# Fitting an antibody to a BamD-like protein

Our target is a protein from Cytophagales that contains an outer membrane lipoprotein BamD-like domain. The site is a patch of helices with a tryptophan-bearing loop beside them, and the binder is an antibody Fv. Every structure and binding effect here is computed rather than measured, and could be mistaken.

Here is the target: MKNRLNFTLKPENLVVELLNTAEHYYEQGSYELATSYYTQVIALEPTQANLTYALYMRGMAHYECGEHADALIDWQQAQDLGFEHPWGIDLMELIK

And here is the starting antibody: VH: QVQLVESGGGVVQPGGSLRLSCAASGFALRGNFMHWVRQVPGKGLEWVAIILSSRGVTYYADSVQGRFTISRDNSKKTLFLRMNSLRAEDTAVYYCAKERPRLGAIDYWGQGTLVTVSS VL: DIQMTQSPSTLSASVGDRVTITCRASQGIKNNLAWYQQKPGKAPKLLIYKASNLQSGVPSRFSGSGSGTEFTLTITSLQPEDFATYYCQQHKNGGTFGQGTKVEIK

Computed backbone of the complex, before any changes:
Amino acid sequence: MKNRLNFTLKPENLVVELLNTAEHYYEQGSYELATSYYTQVIALEPTQANLTYALYMRGMAHYECGEHADALIDWQQAQDLGFEHPWGIDLMELIK
Amino acid sequence: QVQLVESGGGVVQPGGSLRLSCAASGFALRGNFMHWVRQVPGKGLEWVAIILSSRGVTYYADSVQGRFTISRDNSKKTLFLRMNSLRAEDTAVYYCAKERPRLGAIDYWGQGTLVTVSS
Amino acid sequence: DIQMTQSPSTLSASVGDRVTITCRASQGIKNNLAWYQQKPGKAPKLLIYKASNLQSGVPSRFSGSGSGTEFTLTITSLQPEDFATYYCQQHKNGGTFGQGTKVEIK
């Protein structure tokens, strides 16, 4: 699919738009599309907060599809970057 | 418009069981993490449980671990709390609540349903 | 378990006053702190998430600050609709609420 975004968008504004789009597809159960948009966020090398959030949620999208190995990879990457689950939950331990 | 409506509260004896339901509208359950929070009348709030995934990724407060089960049905837009081995200290108004994952905090609450555990 | 202590328990104020409520955590929680408003007979309403971010639709007279163990909620120019009970909540580990601060008309 061709990119329809205006190339003059500032990187932070683009990250927010991609996150909103990813969340929209996640809500619709379109997890493959959600994963694609979270991947685009990650590729933009955003702030650590947005990076770890995108990895966390891409992992959640993988898990909803039964893709446990991919989810664990994303959650491990988030953890290596200093992500702490907002509720103190060890996701990798819970899904073993 | 986001709306959460709890039901299934009532009076139950100690050691009894009860199932609470929460009907959601104005948003998709699958895009949100869902919580139960309770409040003893006239007192403060106590977090009870979270469900993060339709595949059963759940977490509980220590006070209810092993007795309560949170679950959801995304197609029916309904959240549940099954409460077993109820104790007097479980008497409270139980709120259904939703978390938008990007916020990491609860952004909408239901109106609550009262559970009374007494002889 | 992380304990949350709010002060004061009750606060008397007039319309137009600047109000400050504090919340202290028993251990470091970084910015994993939310503030809620609750009016009698109603469910809580989110005001502030991640210590300092204003929730959509919340008036700009509300602000949050702090990190680690000490946090404040500030209301600049108190309005009649702001008389309510305010709760902080940590969500670094589980989810512990403060005991609440009731803001009353002076």

Numbering runs sequentially along each chain, and I call antibody residues heavy or light. At the start, both chains gather around target W87, while heavy CDR3 reaches toward target E23. We compare each mutant with the incumbent, the best design so far.

## Heavy G31Y + light G94F

Heavy G31 grazes target Y26, and light G94 shares a backbone hydrogen bond with target W87. Our calculations indicate that making both aromatic strongly disfavors complex formation.

No reliable binding arrangement emerges, so we cannot inspect new contacts. Replacing glycine can crowd or strain a loop, but we cannot tell which mutation matters.

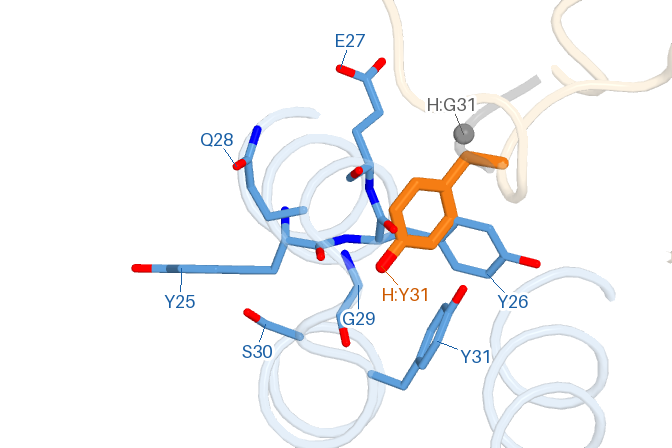
Heavy G31Y is overlaid on the incumbent's pose near target Y26 and Y31, with the old side chain gray, the new one orange and the target blue. Here and below, any dashes link polar atoms that lie close in one sampled model; some don't hold up in repeat predictions, and the text doesn't count them.

## Heavy R100H + light H91R + light G94W

Heavy R100 forms a salt bridge with target E23. Light H91 rests against target P86 and W87 and hydrogen-bonds to their backbones, while light G94 also bonds to that tryptophan. A note on this mutant: predicted binding goes down sharply.

The complex is too uncertain to interpret. Disturbing the close fit of light H91 is one possible cause.

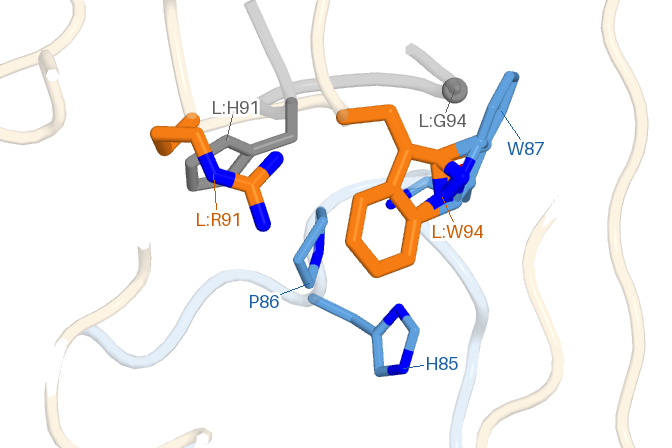
Light H91R + light G94W appear beside target H85, P86 and W87.

## Heavy R30T + heavy G31N + light G94D

Heavy R30 and G31 brush target Y31 and Y26 respectively, and light G94 holds the backbone of target W87. After these mutations, the modelled interface is plausibly less stable.

Its geometry is unsettled, so the contacts offer no explanation.

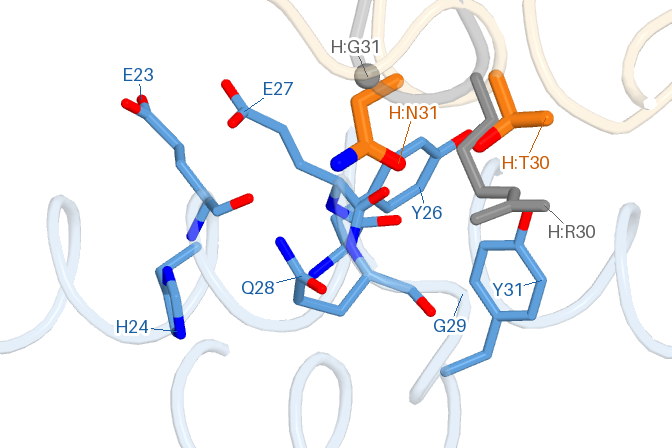
Heavy R30T + heavy G31N are overlaid on the incumbent's pose near target Y26, E27 and Y31.

## Heavy G31L + heavy I106L + light G95S

The old contacts are all faint: heavy G31 with target Y26, and heavy I106 and light G95 with target W87. Introduced into this antibody, these mutations are predicted to impair binding severely.

Again we have no dependable structure. Heavy G31 keeps turning up in these losses, suggesting that its loop prefers glycine, though it has never changed alone.

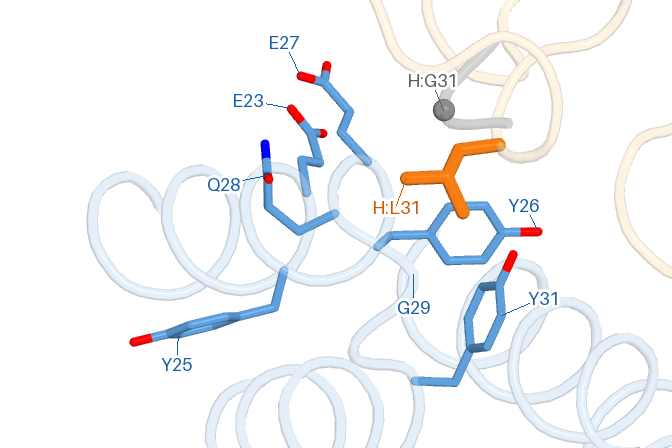
Heavy G31L is overlaid on the incumbent's pose beside target Y26, E27 and Y31.

## Heavy L52N + light G94W + light G95Y

Heavy L52 skims target M60 and L91, and both light glycines adjoin target W87. These mutations make predicted binding much weaker.

The antibody cannot be placed with confidence. Neighboring aromatic rings may be more than this light CDR3 turn can accommodate.

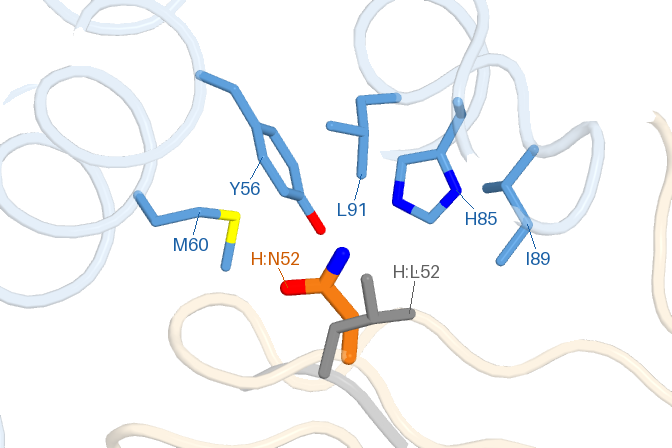
Heavy L52N is overlaid on the incumbent's pose near target M60, I89 and L91.

## Heavy F33D + heavy S54R + heavy R100L

Heavy F33 grazes target Y56 and M60, heavy S54 hydrogen-bonds to target E64, and heavy R100 pairs with target E23. This mutant is expected to bind less avidly than the incumbent, still our starting antibody.

An aspartate beside hydrophobic residues may be costly, but without a trustworthy structure that remains a guess.

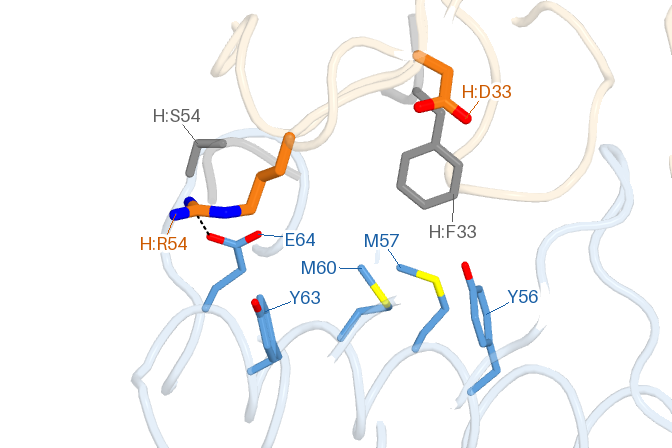
Heavy F33D + heavy S54R are shown with target Y56, M60 and E64.

## Heavy E99L + heavy I106L

Both positions sit in heavy CDR3. Heavy E99 lies against target W87 and hydrogen-bonds to it, while heavy I106 hardly reaches it. Our calculations indicate that this pair strongly favors complex formation, and it becomes the incumbent.

The glutamate's hydrogen bond is gone, and both leucines press against the tryptophan. Burying a charge means stripping away its water, so a nonpolar lining probably suits this large ring better. We cannot divide the credit between the leucines, and both carry forward.

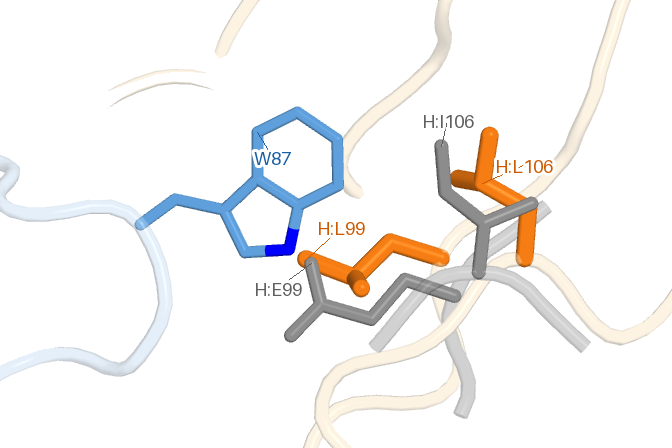
Heavy E99L + heavy I106L are shown with target W87.

## Heavy P101K + heavy R102Y + light G94H

Heavy P101 rests on target M57. Heavy R102 hydrogen-bonds to target N20, pairs with target E23 and leans on target L19 and Y53. Light G94 bonds to target W87. A note on this combination: computed binding goes far down.

The new lysine touches target E23, Y26 and M57, and the tyrosine meets target Y53, Y56 and F83. The histidine keeps the backbone bond, but light Q89 leaves target W87. The new packing probably cannot repay the loss of the arginine's polar bonds.

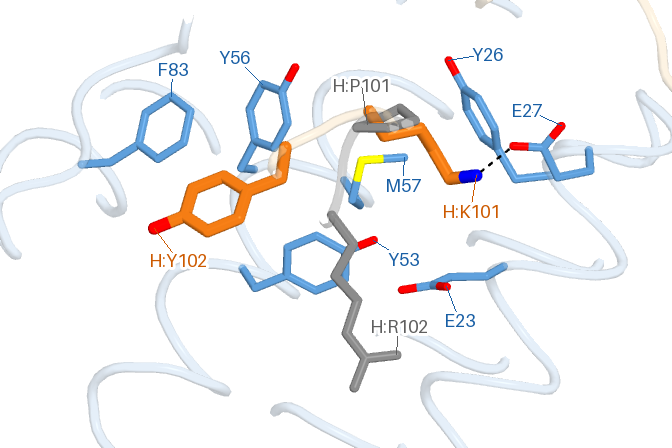
Heavy P101K + heavy R102Y appear near target E23, Y53 and M57, with the incumbent overlaid on the new pose.

## Heavy N32S + heavy S54D + light G94I

In the incumbent, heavy N32 brushes target E27, heavy S54 brushes target Y63 and E64, and light G94 bonds to target W87. Afterward, the modelled interface is plausibly as stable as before, so the incumbent stays.

Neither new heavy residue makes a lasting contact. The isoleucine keeps the backbone bond and settles against target W87. So light 94 need not be glycine, at least in this background, and we should hesitate to blame it for earlier losses.

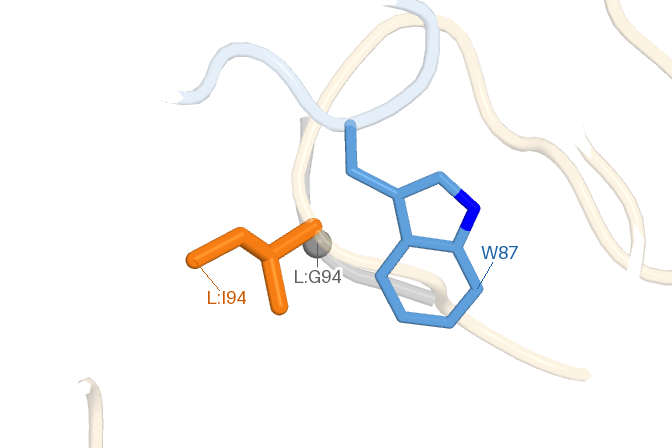
Light G94I is shown beside target W87.

## Heavy L52T + heavy S54G + heavy G104R

Heavy L52 leans on target L94, heavy S54 skims target Y63 and E64, and the heavy G104 backbone bonds to target W87. Introduced together, these mutations have essentially no predicted effect on binding, and are not kept.

The threonine contacts target I89 and L94, and the new glycine's backbone and heavy S53 bond to target E64. The new arginine touches target P86 and bonds to the target E84 backbone, while heavy R55 leaves target Y63. Gains and losses apparently cancel.

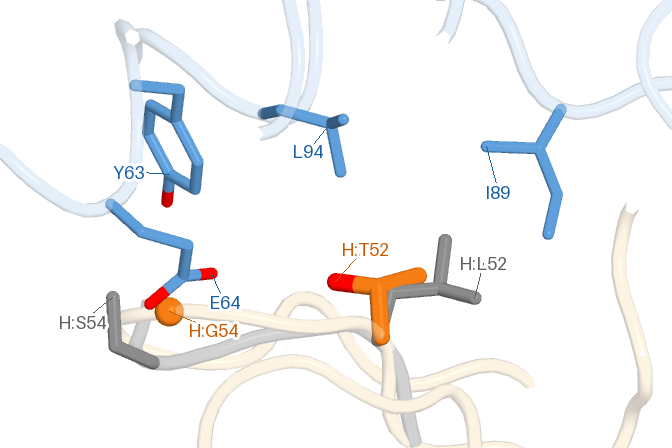
Heavy L52T + heavy S54G appear with target Y63, E64, I89 and L94.

## Heavy S53G + heavy R100G + heavy D107E

Heavy S53 and D107 have no persistent target contact, while heavy R100 has its salt bridge to target E23. These mutations make predicted binding stronger, and all three join the incumbent.

Heavy G53 only skims target Y63, E64 and L94, and the other new residues have no regular partner. Heavy R55 trades its packing against target Y63 for a backbone hydrogen bond. These contacts hardly explain a gain that comes despite a lost salt bridge. Perhaps the glycines let the loops settle more comfortably.

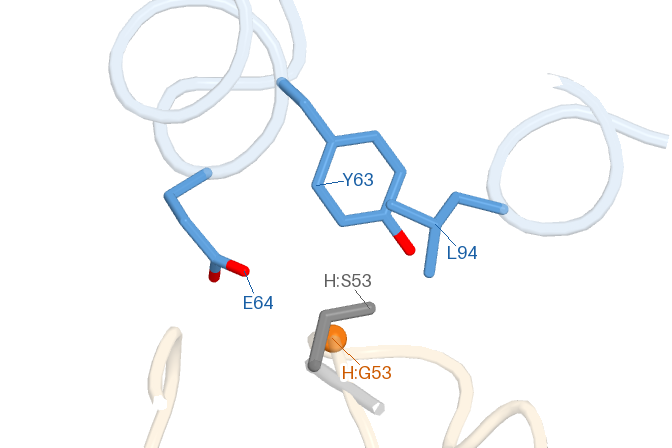
Heavy S53G is shown near target Y63, E64 and L94.

## Heavy A28S + heavy N32Q + heavy G53S

Heavy A28 shares a backbone bond with target E27, heavy N32 grazes target Y26 and E27, and heavy G53 grazes target Y63, E64 and L94. By prediction, this mutant should bind less avidly than the incumbent.

Heavy S28 keeps its bond and the glutamine bonds to target E27, but heavy S53 loses touch. Heavy R55 switches from target Y63 to L94. Light H91 gains a bond to target P86, yet backbone bonds from light H91 and K92 to target W87 and G88 disappear. Restoring the serine may contribute to a shifted fit.

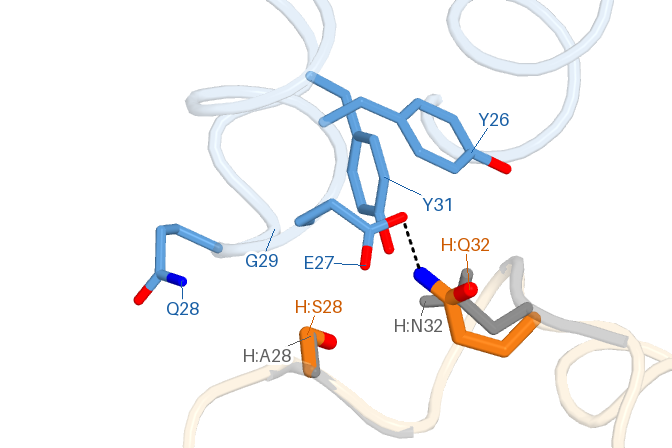
Heavy A28S + heavy N32Q appear beside target Y26, E27 and Q28.

## Heavy R30K + heavy F33A + light N93K

Heavy R30 now engages target Y31 and forms a salt bridge with target E64. Heavy F33 lies against target P86 and I89, and light N93 brushes target W87 and G88. Our calculations indicate that these mutations are roughly neutral toward complex formation, so the incumbent stands.

Heavy K30 keeps both partners without the salt bridge, the alanine loses contact, and light K93 stays peripheral. Heavy I50 leaves target W87, while light H91 gains a bond to target P86. The lost contacts seem dispensable or compensated.

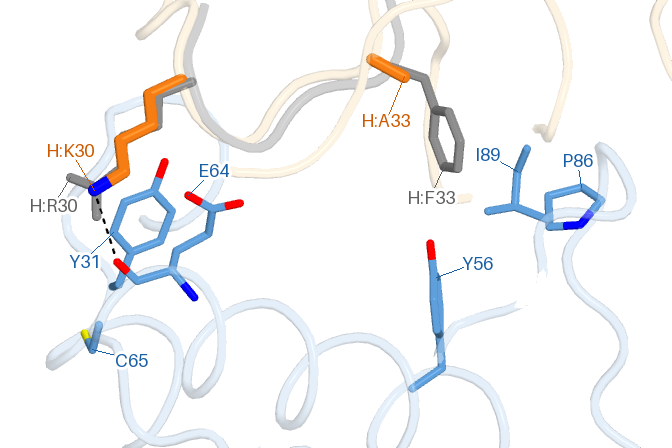
Heavy R30K + heavy F33A are shown with target Y31, E64, P86 and I89.

## Heavy G53Y + heavy S54H + heavy R55I

In CDR2, heavy G53 skims target Y63, E64 and L94. Heavy S54 touches target Y63 and bonds to target E64, and the heavy R55 backbone bonds to target Y63. A note on this stretch of mutations: predicted binding drops steeply.

The histidine preserves the serine's contacts and the isoleucine meets target Y63 and L94, but the new tyrosine finds no steady partner. Heavy W47 and L52 lose target W87 and L94 respectively. Added bulk may distort the loop and dislodge its neighbors.

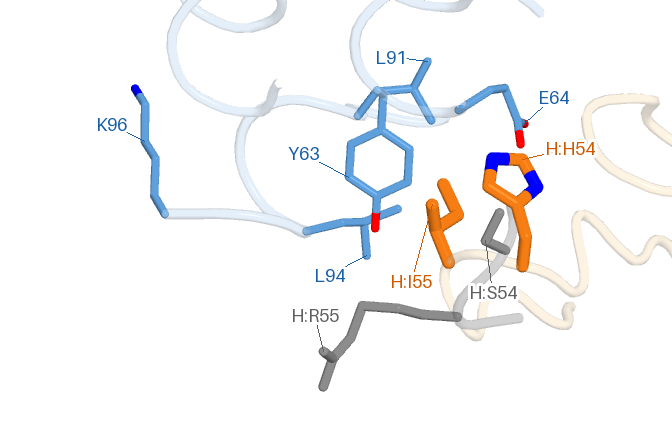
Heavy S54H + heavy R55I appear with target Y63, E64 and L94.

## Heavy G31P + heavy Y59L + heavy R102F

The heavy G31 backbone now bonds to target Y26, heavy Y59 rests on target I89, and heavy R102 engages target N20, E23 and Y53. With these mutations, the computed interface is plausibly far less stable.

No convincing complex emerges. Still, phenylalanine cannot reproduce the arginine's polar bonds, and proline restricts a backbone that glycine leaves free, so either could contribute.

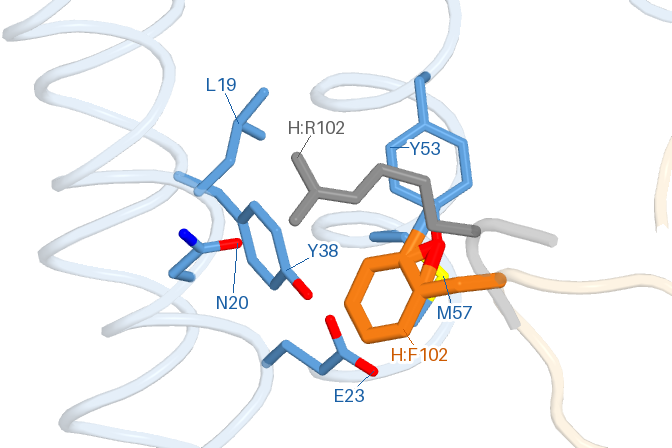
Heavy R102F is shown near target N20, E23 and Y53.

## Heavy L52W + heavy L99I + heavy L106F

Heavy L52 contacts target L94, while heavy L99 and L106 sit against target W87. Introduced into the incumbent, these mutations are predicted to impair binding greatly.

The new tryptophan spreads across target M60, I89, L91 and L94, and both CDR3 replacements still touch target W87. Some contacts form elsewhere, but heavy R30, I50 and S54 lose interactions with target Y31, W87 and E64 respectively. Overcrowding is a reasonable inference: hydrophobic side chains also need a matching shape.

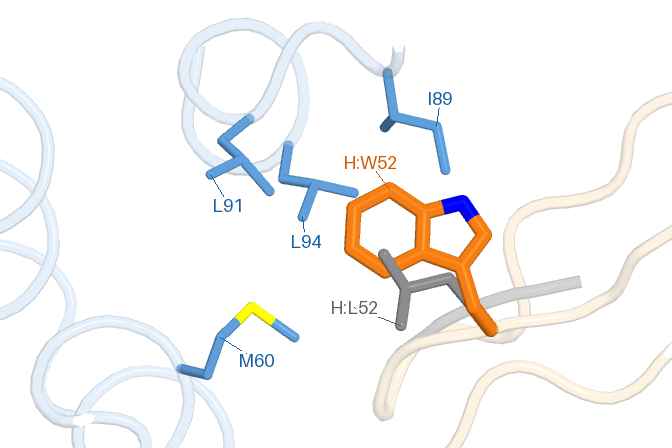
Heavy L52W appears among target M60, I89, L91 and L94.

## Heavy S53G + heavy E99L + heavy R100G + heavy I106L + heavy D107E

Our best design carries these mutations and an unchanged light chain. It is predicted to bind far better than the starting antibody, with a confidently modelled interface.

Here is its sequence: VH: QVQLVESGGGVVQPGGSLRLSCAASGFALRGNFMHWVRQVPGKGLEWVAIILGSRGVTYYADSVQGRFTISRDNSKKTLFLRMNSLRAEDTAVYYCAKLGPRLGALEYWGQGTLVTVSS VL: DIQMTQSPSTLSASVGDRVTITCRASQGIKNNLAWYQQKPGKAPKLLIYKASNLQSGVPSRFSGSGSGTEFTLTITSLQPEDFATYYCQQHKNGGTFGQGTKVEIK

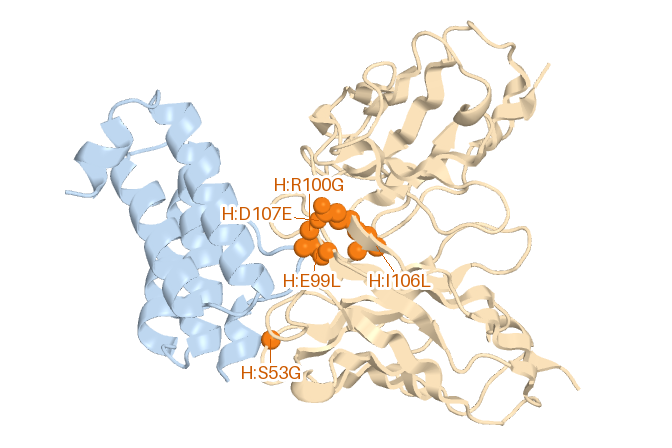
The whole final complex shows the target in pale blue, the antibody in pale orange and the mutated side chains as orange spheres.

So what does this target want? Above all, the predictions favor a snug, largely nonpolar pocket for target W87. Leucines at heavy 99 and 106 line it alongside heavy H35, W47 and I50 and light Q89 and H91. The light CDR3 backbone hydrogen-bonds to the same target loop, and light K30 and K92 supply positive charge opposite target E84.

On the helices, the predictions favor arginine at heavy 102, facing target N20 and E23, with heavy P101 against target M57. They also lean toward glycine at heavy 31, 53 and 100, though all this evidence comes from combined mutations. The salt bridges from heavy 30 and 100 appear optional.

They argue against a buried charge beside target W87, an aromatic replacement for heavy R102, and bulky rings crowded into heavy CDR2 or the tryptophan pocket.